# Side-chain substitutions in a minibinder against a DUF1830 protein

The target was a DUF1830 domain-containing protein from Microcoleaceae, possibly a single domain of it, and the binder was a helical minibinder of 68 residues.

Target sequence: MNSLVTDSCCQVFCGYANTTSAVQIIRIVNIPNWYFEKVIFPGQRLLFEANLDAELDVYTSRFGQPVLVKQIPVVYLQVEQGSDSISGTSTKVMSN

Starting binder: SPPPRELSPEELKRRMSELAWDAMKEYLREYLGVNVEGWSKKKLKEAMKRVLPQLRDFFEEFLGGEEE

Structure prediction before any mutation:
């Protein structure tokens, strides 16, 4: 019944967690005039807001180089507002 | 202007290295409750090696351009 979420006009709150034992670097670069880049250590979680069409590029470090390991449409990372307690380092994502 | 949508591998590494320094400060603040204000890059790296020793290759190879 909460179709009001779609009335947010292309912006969604997203959560991402690095559940691996490696450093990850995440980027959103497919949205014109907007970008998001962050490094996430193992066990960290982030909250961020992004356009519904955004794709999160996930890199890991191999032999001193960033290697793209997956791309995730942010619709699969969508969280409901008020879930900022899952963030270990990024309560700032909520402070627009 | 913001970072370009597509970067050369070298520029991507440089940008990611810059982000990693900020992330290490955030990690130490949040996980250890440590005030890292004024810490050198060397001190940050050494502290992170102690708390996340499995990431030694990242700190030595990916951030190896820190140098002195």
């Amino acid at each position: 019944m909460n179709s009001l979420v779609t009335d947010s006009c292309c912006q969604v709150f997203c959560g991402y967690a690095n559940t691996t034992s490696a450093v990850q670097i995440i980027r959103i670069v497919n949205i014109p005039n907007w970008y998001f880049e962050k490094v996430i250590f193992p066990g960290q979680r982030l909250l961020f807001e992004a356009n519904l069409d955004a794709e999160l590029d996930v890199y890991t470090s191999r032999f001193g180089q960033p290697v793209l390991v997956k791309q995730i449409p942010v619709v699969y990372l969508q969280v409901e507002q008020g879930s900022d307690s899952i963030s270990g380092t990024s309560t700032k994502v909520m402070s627009n | 202007s913001p970072p370009p949508r597509e970067l050369s591998p070298e520029e991507l590494k440089r940008r990611m290295s810059e982000l990693a320094w900020d992330a290490m400060k955030e990690y130490l603040r949040e996980y250890l409750g440590v005030n890292v204000e004024g810490w050198s890059k060397k001190k940050l790296k050494e502290a992170m090696k102690r708390v996340l020793p499995q990431l030694r290759d990242f700190f030595e190879e990916f951030l190896g351009g820190e140098e002195e």

The site lay across the target's strands and adjoining loops, where nonpolar and aromatic residues (V23, I25, V39, F41, Y59, P66) mingled with charged ones (R27, E37, K38). The binder's second helix ran along this surface, with L12 and M16 near target R27, Y59 and P66, and with R15 forming a salt bridge to target E37. Binder A23, M24, Y27, M48, L52 and L55 gathered around target F41, while F58 and F62, on the fourth helix, lay against target S61 and its neighbors.

All structures and binding outcomes here were predicted by computer, and none was measured. Each design was made from, and compared with, the best one so far, called the baseline. Substitutions always refer to the binder.

## Design 1: R29Q

The predicted effect of R29Q on binding was favorable. Neither arginine nor glutamine made steady contact with the target from this second-helix position, so the contacts did not explain the gain. R29Q entered the baseline.

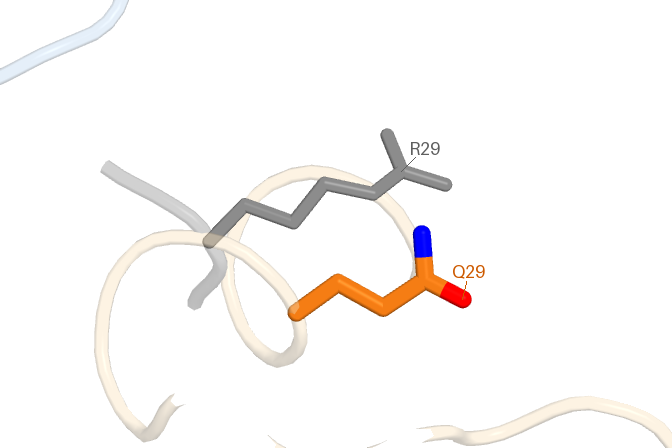
R29Q, with no target residue near enough to draw; in the close-ups, old side chains are gray, new ones orange and target residues blue. Here and below, any dashes link polar atoms that lie close in one sampled model; the text follows the consensus of the predictions, so the two can differ.

## Design 2: E30N + F58V

E30N + F58V left the binder's modelled hold much looser than the baseline's. Position 30 had no steady target contact with either side chain. F58 had rested on target V23 and S61, and the shorter valine lost both, which made the missing ring the likelier cause.

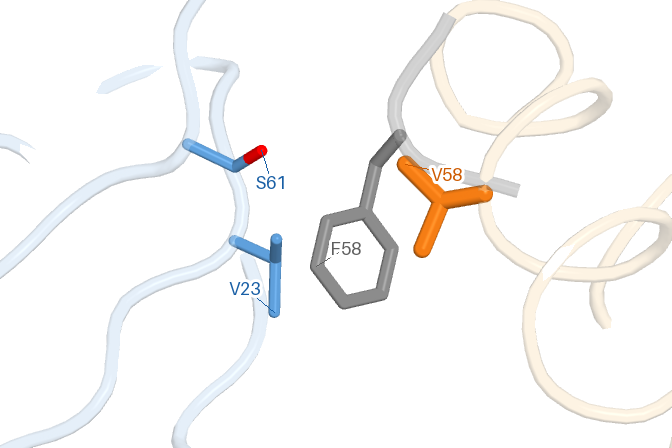
F58V, with target V23 and S61.

## Design 3: E30N + F58N

The E30N + F58N variant showed greatly reduced predicted binding. N30 again stayed clear of the target. N58 touched target A22 and hydrogen-bonded to T60, and binder E61 gained hydrogen bonds nearby. These polar contacts apparently could not replace the ring's packing on target V23 and S61.

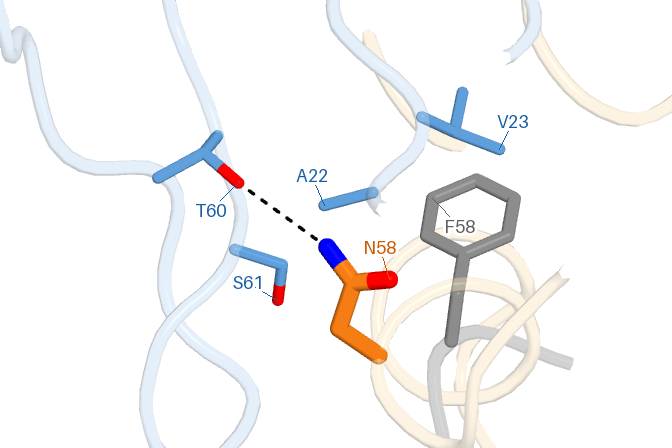
F58N, with target A22, V23, T60 and S61.

## Design 4: R15G + F62T

Given R15G + F62T, the model expected sharply diminished binding. Glycine removed R15's salt bridge to target E37 and its hydrogen bond to target Y35, and it is also a poor helix former. Threonine gave up F62's packing along target S61, G64, Q65 and P66. Either loss could have been responsible.

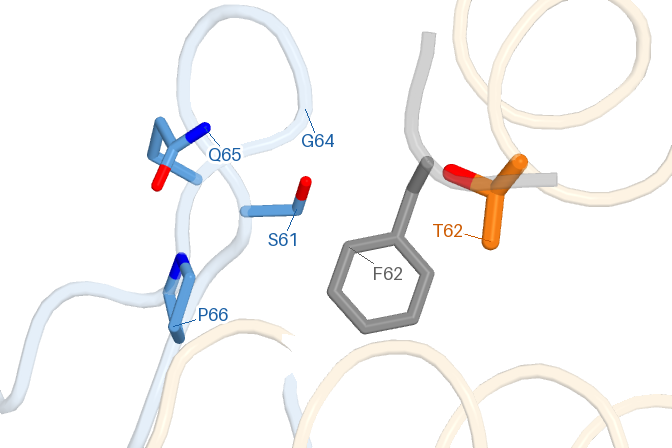
F62T, with target S61, G64, Q65 and P66.

## Design 5: M16I + F58M

The M16I + F58M variant was predicted to lose much affinity. The long, flexible M16 had reached target I25, R27, Y59 and P66, whereas the branched isoleucine touched only I25. M58 kept target V23 but lost S61. Both replacements were hydrophobic, suggesting that reach and shape mattered as well as nonpolar character.

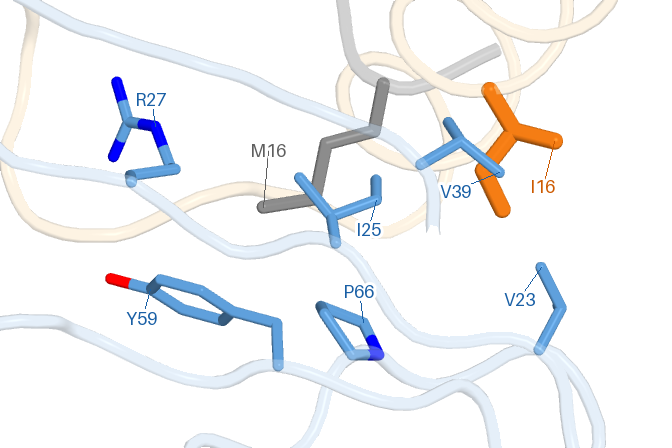
M16I, with target V23, I25, R27, V39, Y59 and P66.

## Design 6: P4Y + L12E

The computed effect of P4Y + L12E was detrimental. In the first helix, Y4 packed against target Y35, where proline had only grazed target Y59. E12 formed a salt bridge with target R27 but gave up leucine's packing on Y59 and P66, and binder K13 lost its hydrogen bond to the backbone of target G64. A charge pair was probably a poor exchange for that nonpolar fit.

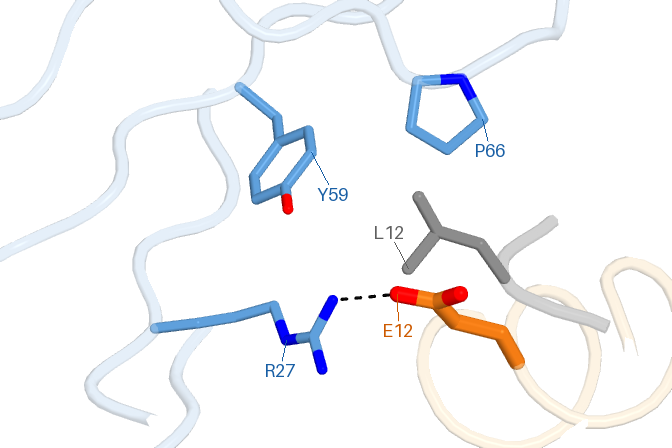
L12E, with target R27, Y59 and P66.

## Design 7: R15T + Q54L

R15T + Q54L loosened the predicted hold considerably. T15 touched target I25 but lost arginine's links to Y35 and E37. In the loop after the third helix, Q54 had brushed target S21 and P42, and leucine found no steady partner. The binder also shifted on the target. As in design 4, loss of the salt bridge was a plausible cause, though not an isolated one.

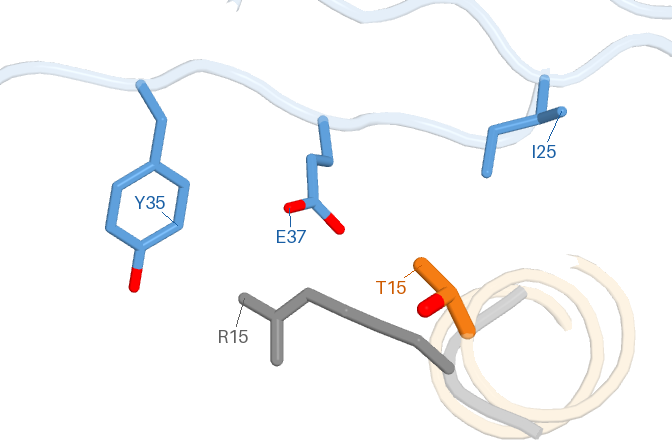
R15T, with target I25, Y35 and E37.

## Design 8: P4E + V51L

The P4E + V51L variant showed improved binding in the prediction. E4 made a backbone hydrogen bond with target R27 and packed on target Y35, engaging a position where proline had made almost no contact. Position 51, in the third helix, had no steady target contact before or after. The contacts pointed to P4E, but the substitutions were not separated, and both joined the baseline.

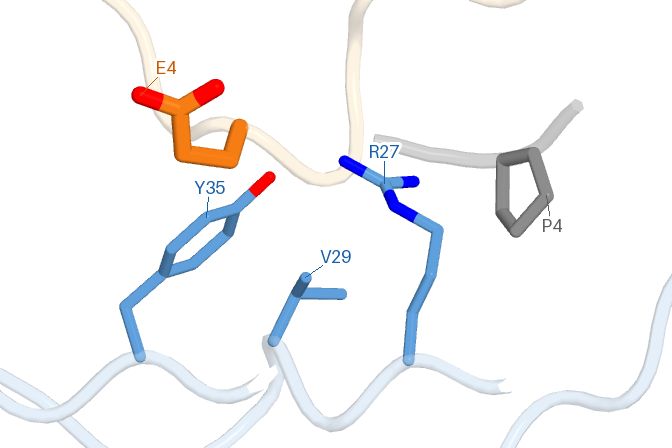
P4E, with target R27, V29 and Y35, and the old binder laid onto the new pose.

## Design 9: R5K + L12F

With R5K + L12F, expected binding was diminished. K5 preserved arginine's contact with target V29. F12 left leucine's place on target R27 and Y59 and lay against I25, S61, Q65 and P66. The binder shifted, K13 lost target G64 and P66, and M16 lost target R27. The larger ring seemed to make its contacts at its neighbors' expense.

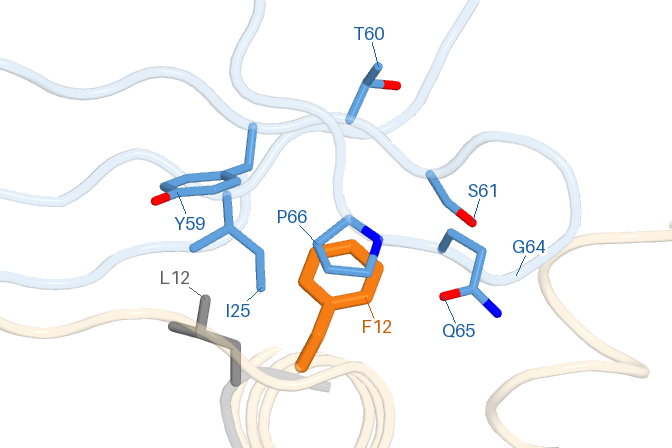
L12F, with target I25, Y59, T60, S61, G64, Q65 and P66.

## Design 10: P3E + L55A

The P3E + L55A variant was predicted to gain affinity. Neither residue at position 3 contacted the target steadily. The loop residue L55 had packed on target A22, V23, F41 and P42, and alanine only skimmed that area. However, binder F59 now met target F41, and S1 formed backbone-to-backbone hydrogen bonds with target V29 and I31. Removing the proline may have freed the N-terminus to pair in this way, or the smaller loop residue may have eased the fit. Both substitutions were carried forward.

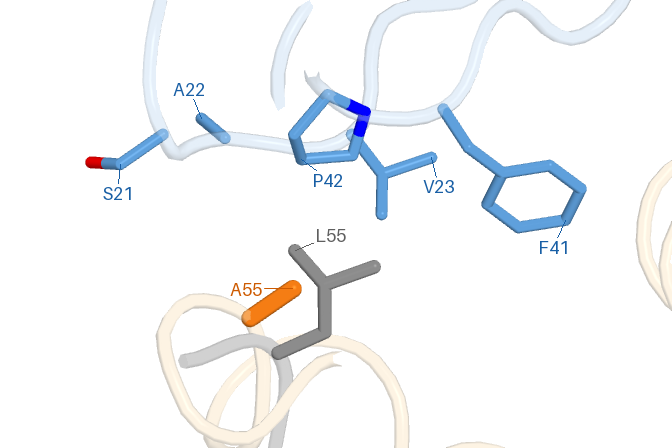
L55A, with target S21, A22, V23, F41 and P42.

## Design 11: S1V

The modelled effect of S1V was detrimental. The backbone of S1 had hydrogen-bonded to the backbone of target V29, I31 and W34. Valine made no steady contact, and binder E4 lost its bond to target R27. This lone substitution suggested that a side chain could decide whether its backbone docked, with small, polar serine suiting the spot better.

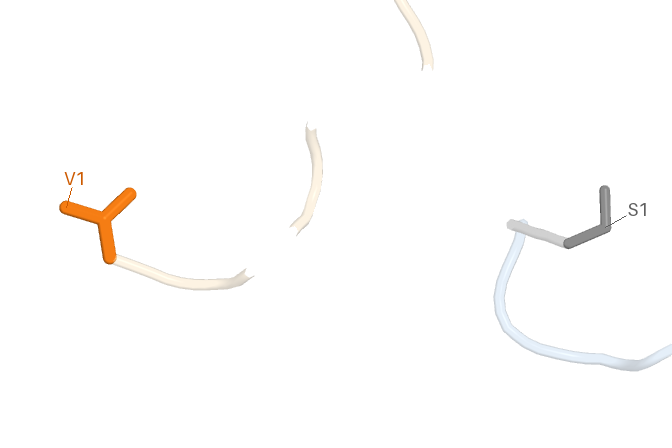
S1V, with the old binder laid onto the new pose and no target residue near enough to draw.

## Design 12: L12F + A55L

L12F + A55L left the computed hold far looser. F12 again traded target R27 and Y59 for I25, S61 and Q65, and binder K13 again lost target G64 and P66. The restored L55 packed on target V23, F41 and P42, but the design fared poorly despite that added packing, and either substitution may have contributed.

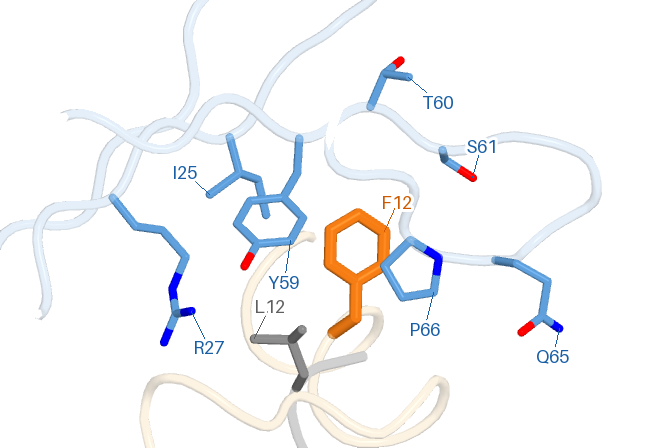
L12F, with target I25, R27, Y59, T60, S61, Q65 and P66.

## Design 13: R5Y + L12Y

The R5Y + L12Y variant showed much weaker predicted binding. Y5 lost arginine's packing on target V29 and N30, and Y12 retained only target P66. The binder moved, and S1 and E4 lost backbone hydrogen bonds to the target. The rigid rings may have disturbed both the N-terminal segment and the seating of the second helix.

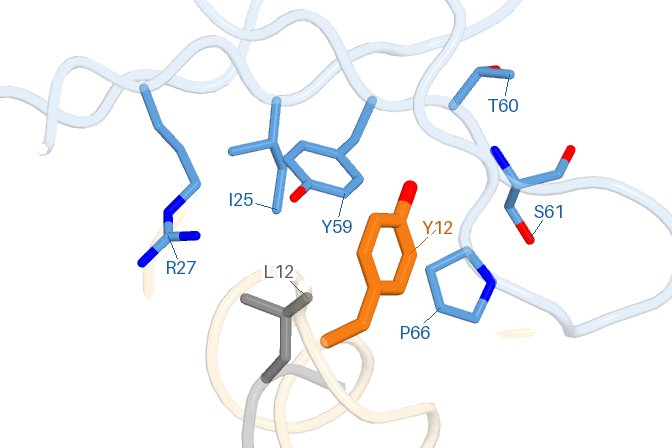
L12Y, with target I25, R27, Y59, T60, S61 and P66.

## Design 14: M16F + F59Y

Given M16F + F59Y, the model expected essentially unaltered binding. F16 preserved methionine's contacts with target I25, R27, Y59 and P66, although binder L12 lost target R27. In the fourth helix, the new tyrosine lost F59's contact with target F41. Position 16 thus appeared to tolerate a ring with sufficient reach, but the baseline was retained.

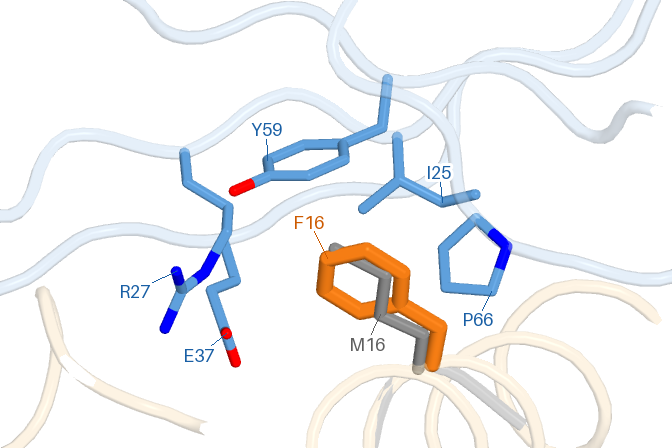
M16F, with target I25, R27, E37, Y59 and P66.

## Design 15: L19N + F62D

The L19N + F62D variant was predicted to suffer a large loss of affinity. L19, in the second helix, had packed on target E37, K38 and V39; asparagine kept V39 and hydrogen-bonded to E37. D62 hydrogen-bonded to target S61 but abandoned G64, Q65 and P66. Binder R5 also gained salt bridges to target E55 and D57. The new polar bonds probably failed to repay the lost packing and the cost of taking polar groups out of water.

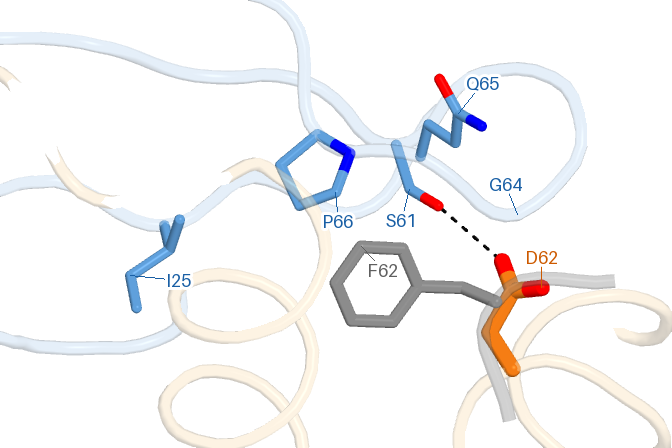
F62D, with target I25, S61, G64, Q65 and P66.

## Design 16: S1M + M16F

The predicted effect of S1M + M16F was unfavorable. F16 kept methionine's partners, and binder L12 lost target R27, just as in the neutral design 14. M1 lost serine's backbone bonds to the target, and E4 lost its bond to target R27, just as with S1V. These parallels implicated position 1.

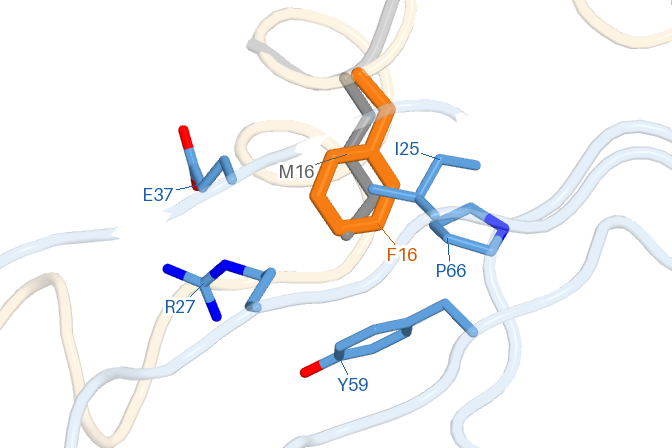
M16F, with target I25, R27, E37, Y59 and P66.

## Design 17: Y27Q + F58Y

Y27Q + F58Y left the expected hold much weaker. Y27 had packed on target F41 and Q44, and F58 on target V23 and S61. The variant could not be placed on the target with confidence, so its contacts were unknown, and removal of one ring could not be distinguished from addition of a hydroxyl to the other.

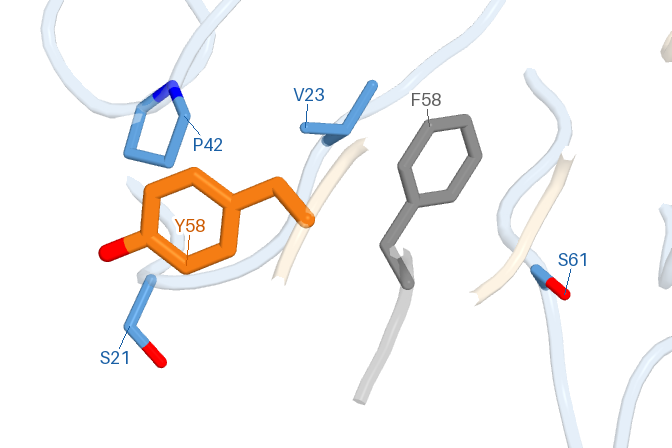
F58Y, with target S21, V23, P42 and S61.

## Design 18: L12W + M16L

The L12W + M16L variant showed greatly reduced binding in the model. W12 kept leucine's partners and added target I25, but L16, like the earlier isoleucine, reached only I25. Binder K13 and S1 lost hydrogen bonds to the target backbone. Extra bulk at position 12 apparently did not compensate for a shorter side chain at 16, and may itself have crowded the helix.

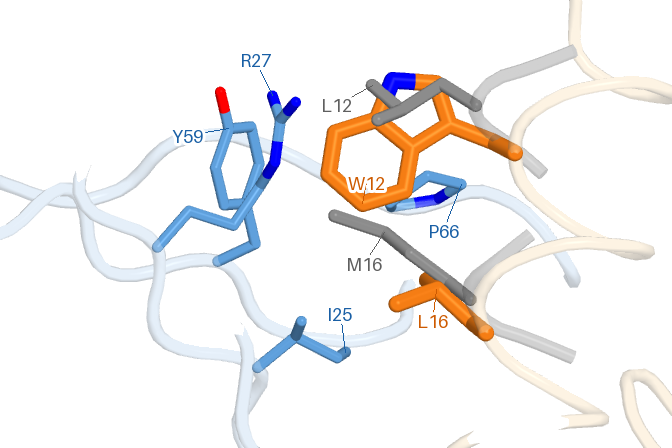
L12W + M16L, with target I25, R27, Y59 and P66.

## Design 19: F58T

With F58T, the model expected severely diminished binding. Threonine touched target A22 and hydrogen-bonded to the backbone of V23, but lost the ring's packing on V23 and S61. The distant S1 and E4 also lost backbone bonds to the target. Because F58T stood alone, it showed that replacing this phenylalanine could by itself cause a large predicted loss.

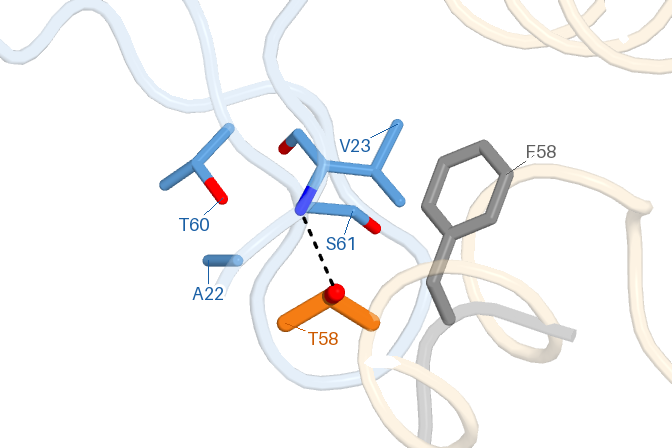
F58T, with target A22, V23, T60 and S61.

## The resulting binder

Design 10 was the best overall, carrying P3E + P4E + R29Q + V51L + L55A. Its interface was modelled with confidence, and its predicted binding was far better than that of the starting binder.

Final binder: SPEERELSPEELKRRMSELAWDAMKEYLQEYLGVNVEGWSKKKLKEAMKRLLPQARDFFEEFLGGEEE

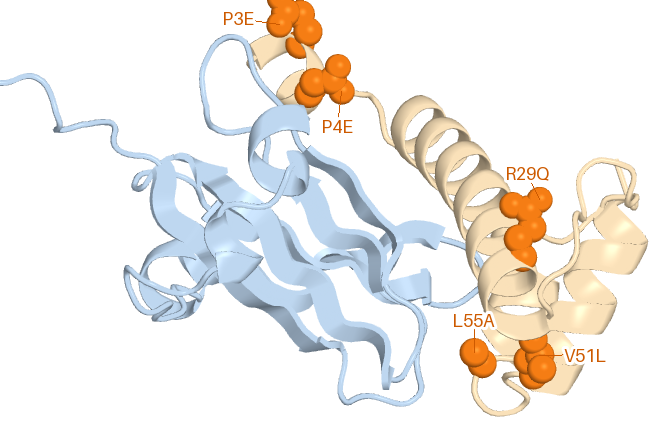
The whole final complex, with the target pale blue, the binder pale orange and side chains that differ from the start as orange spheres.

## What the predictions favored

The predictions favored a closely fitted nonpolar interface. Binder position 58 called for phenylalanine against target V23 and S61, the best-supported requirement. Evidence from paired substitutions also favored F62 along target S61 and G64 to P66, leucine at 12 against target R27, Y59 and P66, and methionine or phenylalanine at 16 to span target I25, R27, Y59 and P66. Binder L19 on target V39 and Y27 on target F41 were best retained, though each was changed only once, and never alone.

The favored polar contacts were binder R15 with target E37 and Y35, K13 with the backbone of target G64, and the backbone bonds of S1 and E4 along the target's R27 to W34 stretch. Serine was preferred at position 1, and the best design had glutamates in place of prolines at 3 and 4 and a small residue at 55.

The predictions argued against aromatic bulk at binder position 12, shorter branched side chains at 16, larger hydrophobic residues at 1, and trading a well-packed nonpolar side chain for a new hydrogen bond or salt bridge.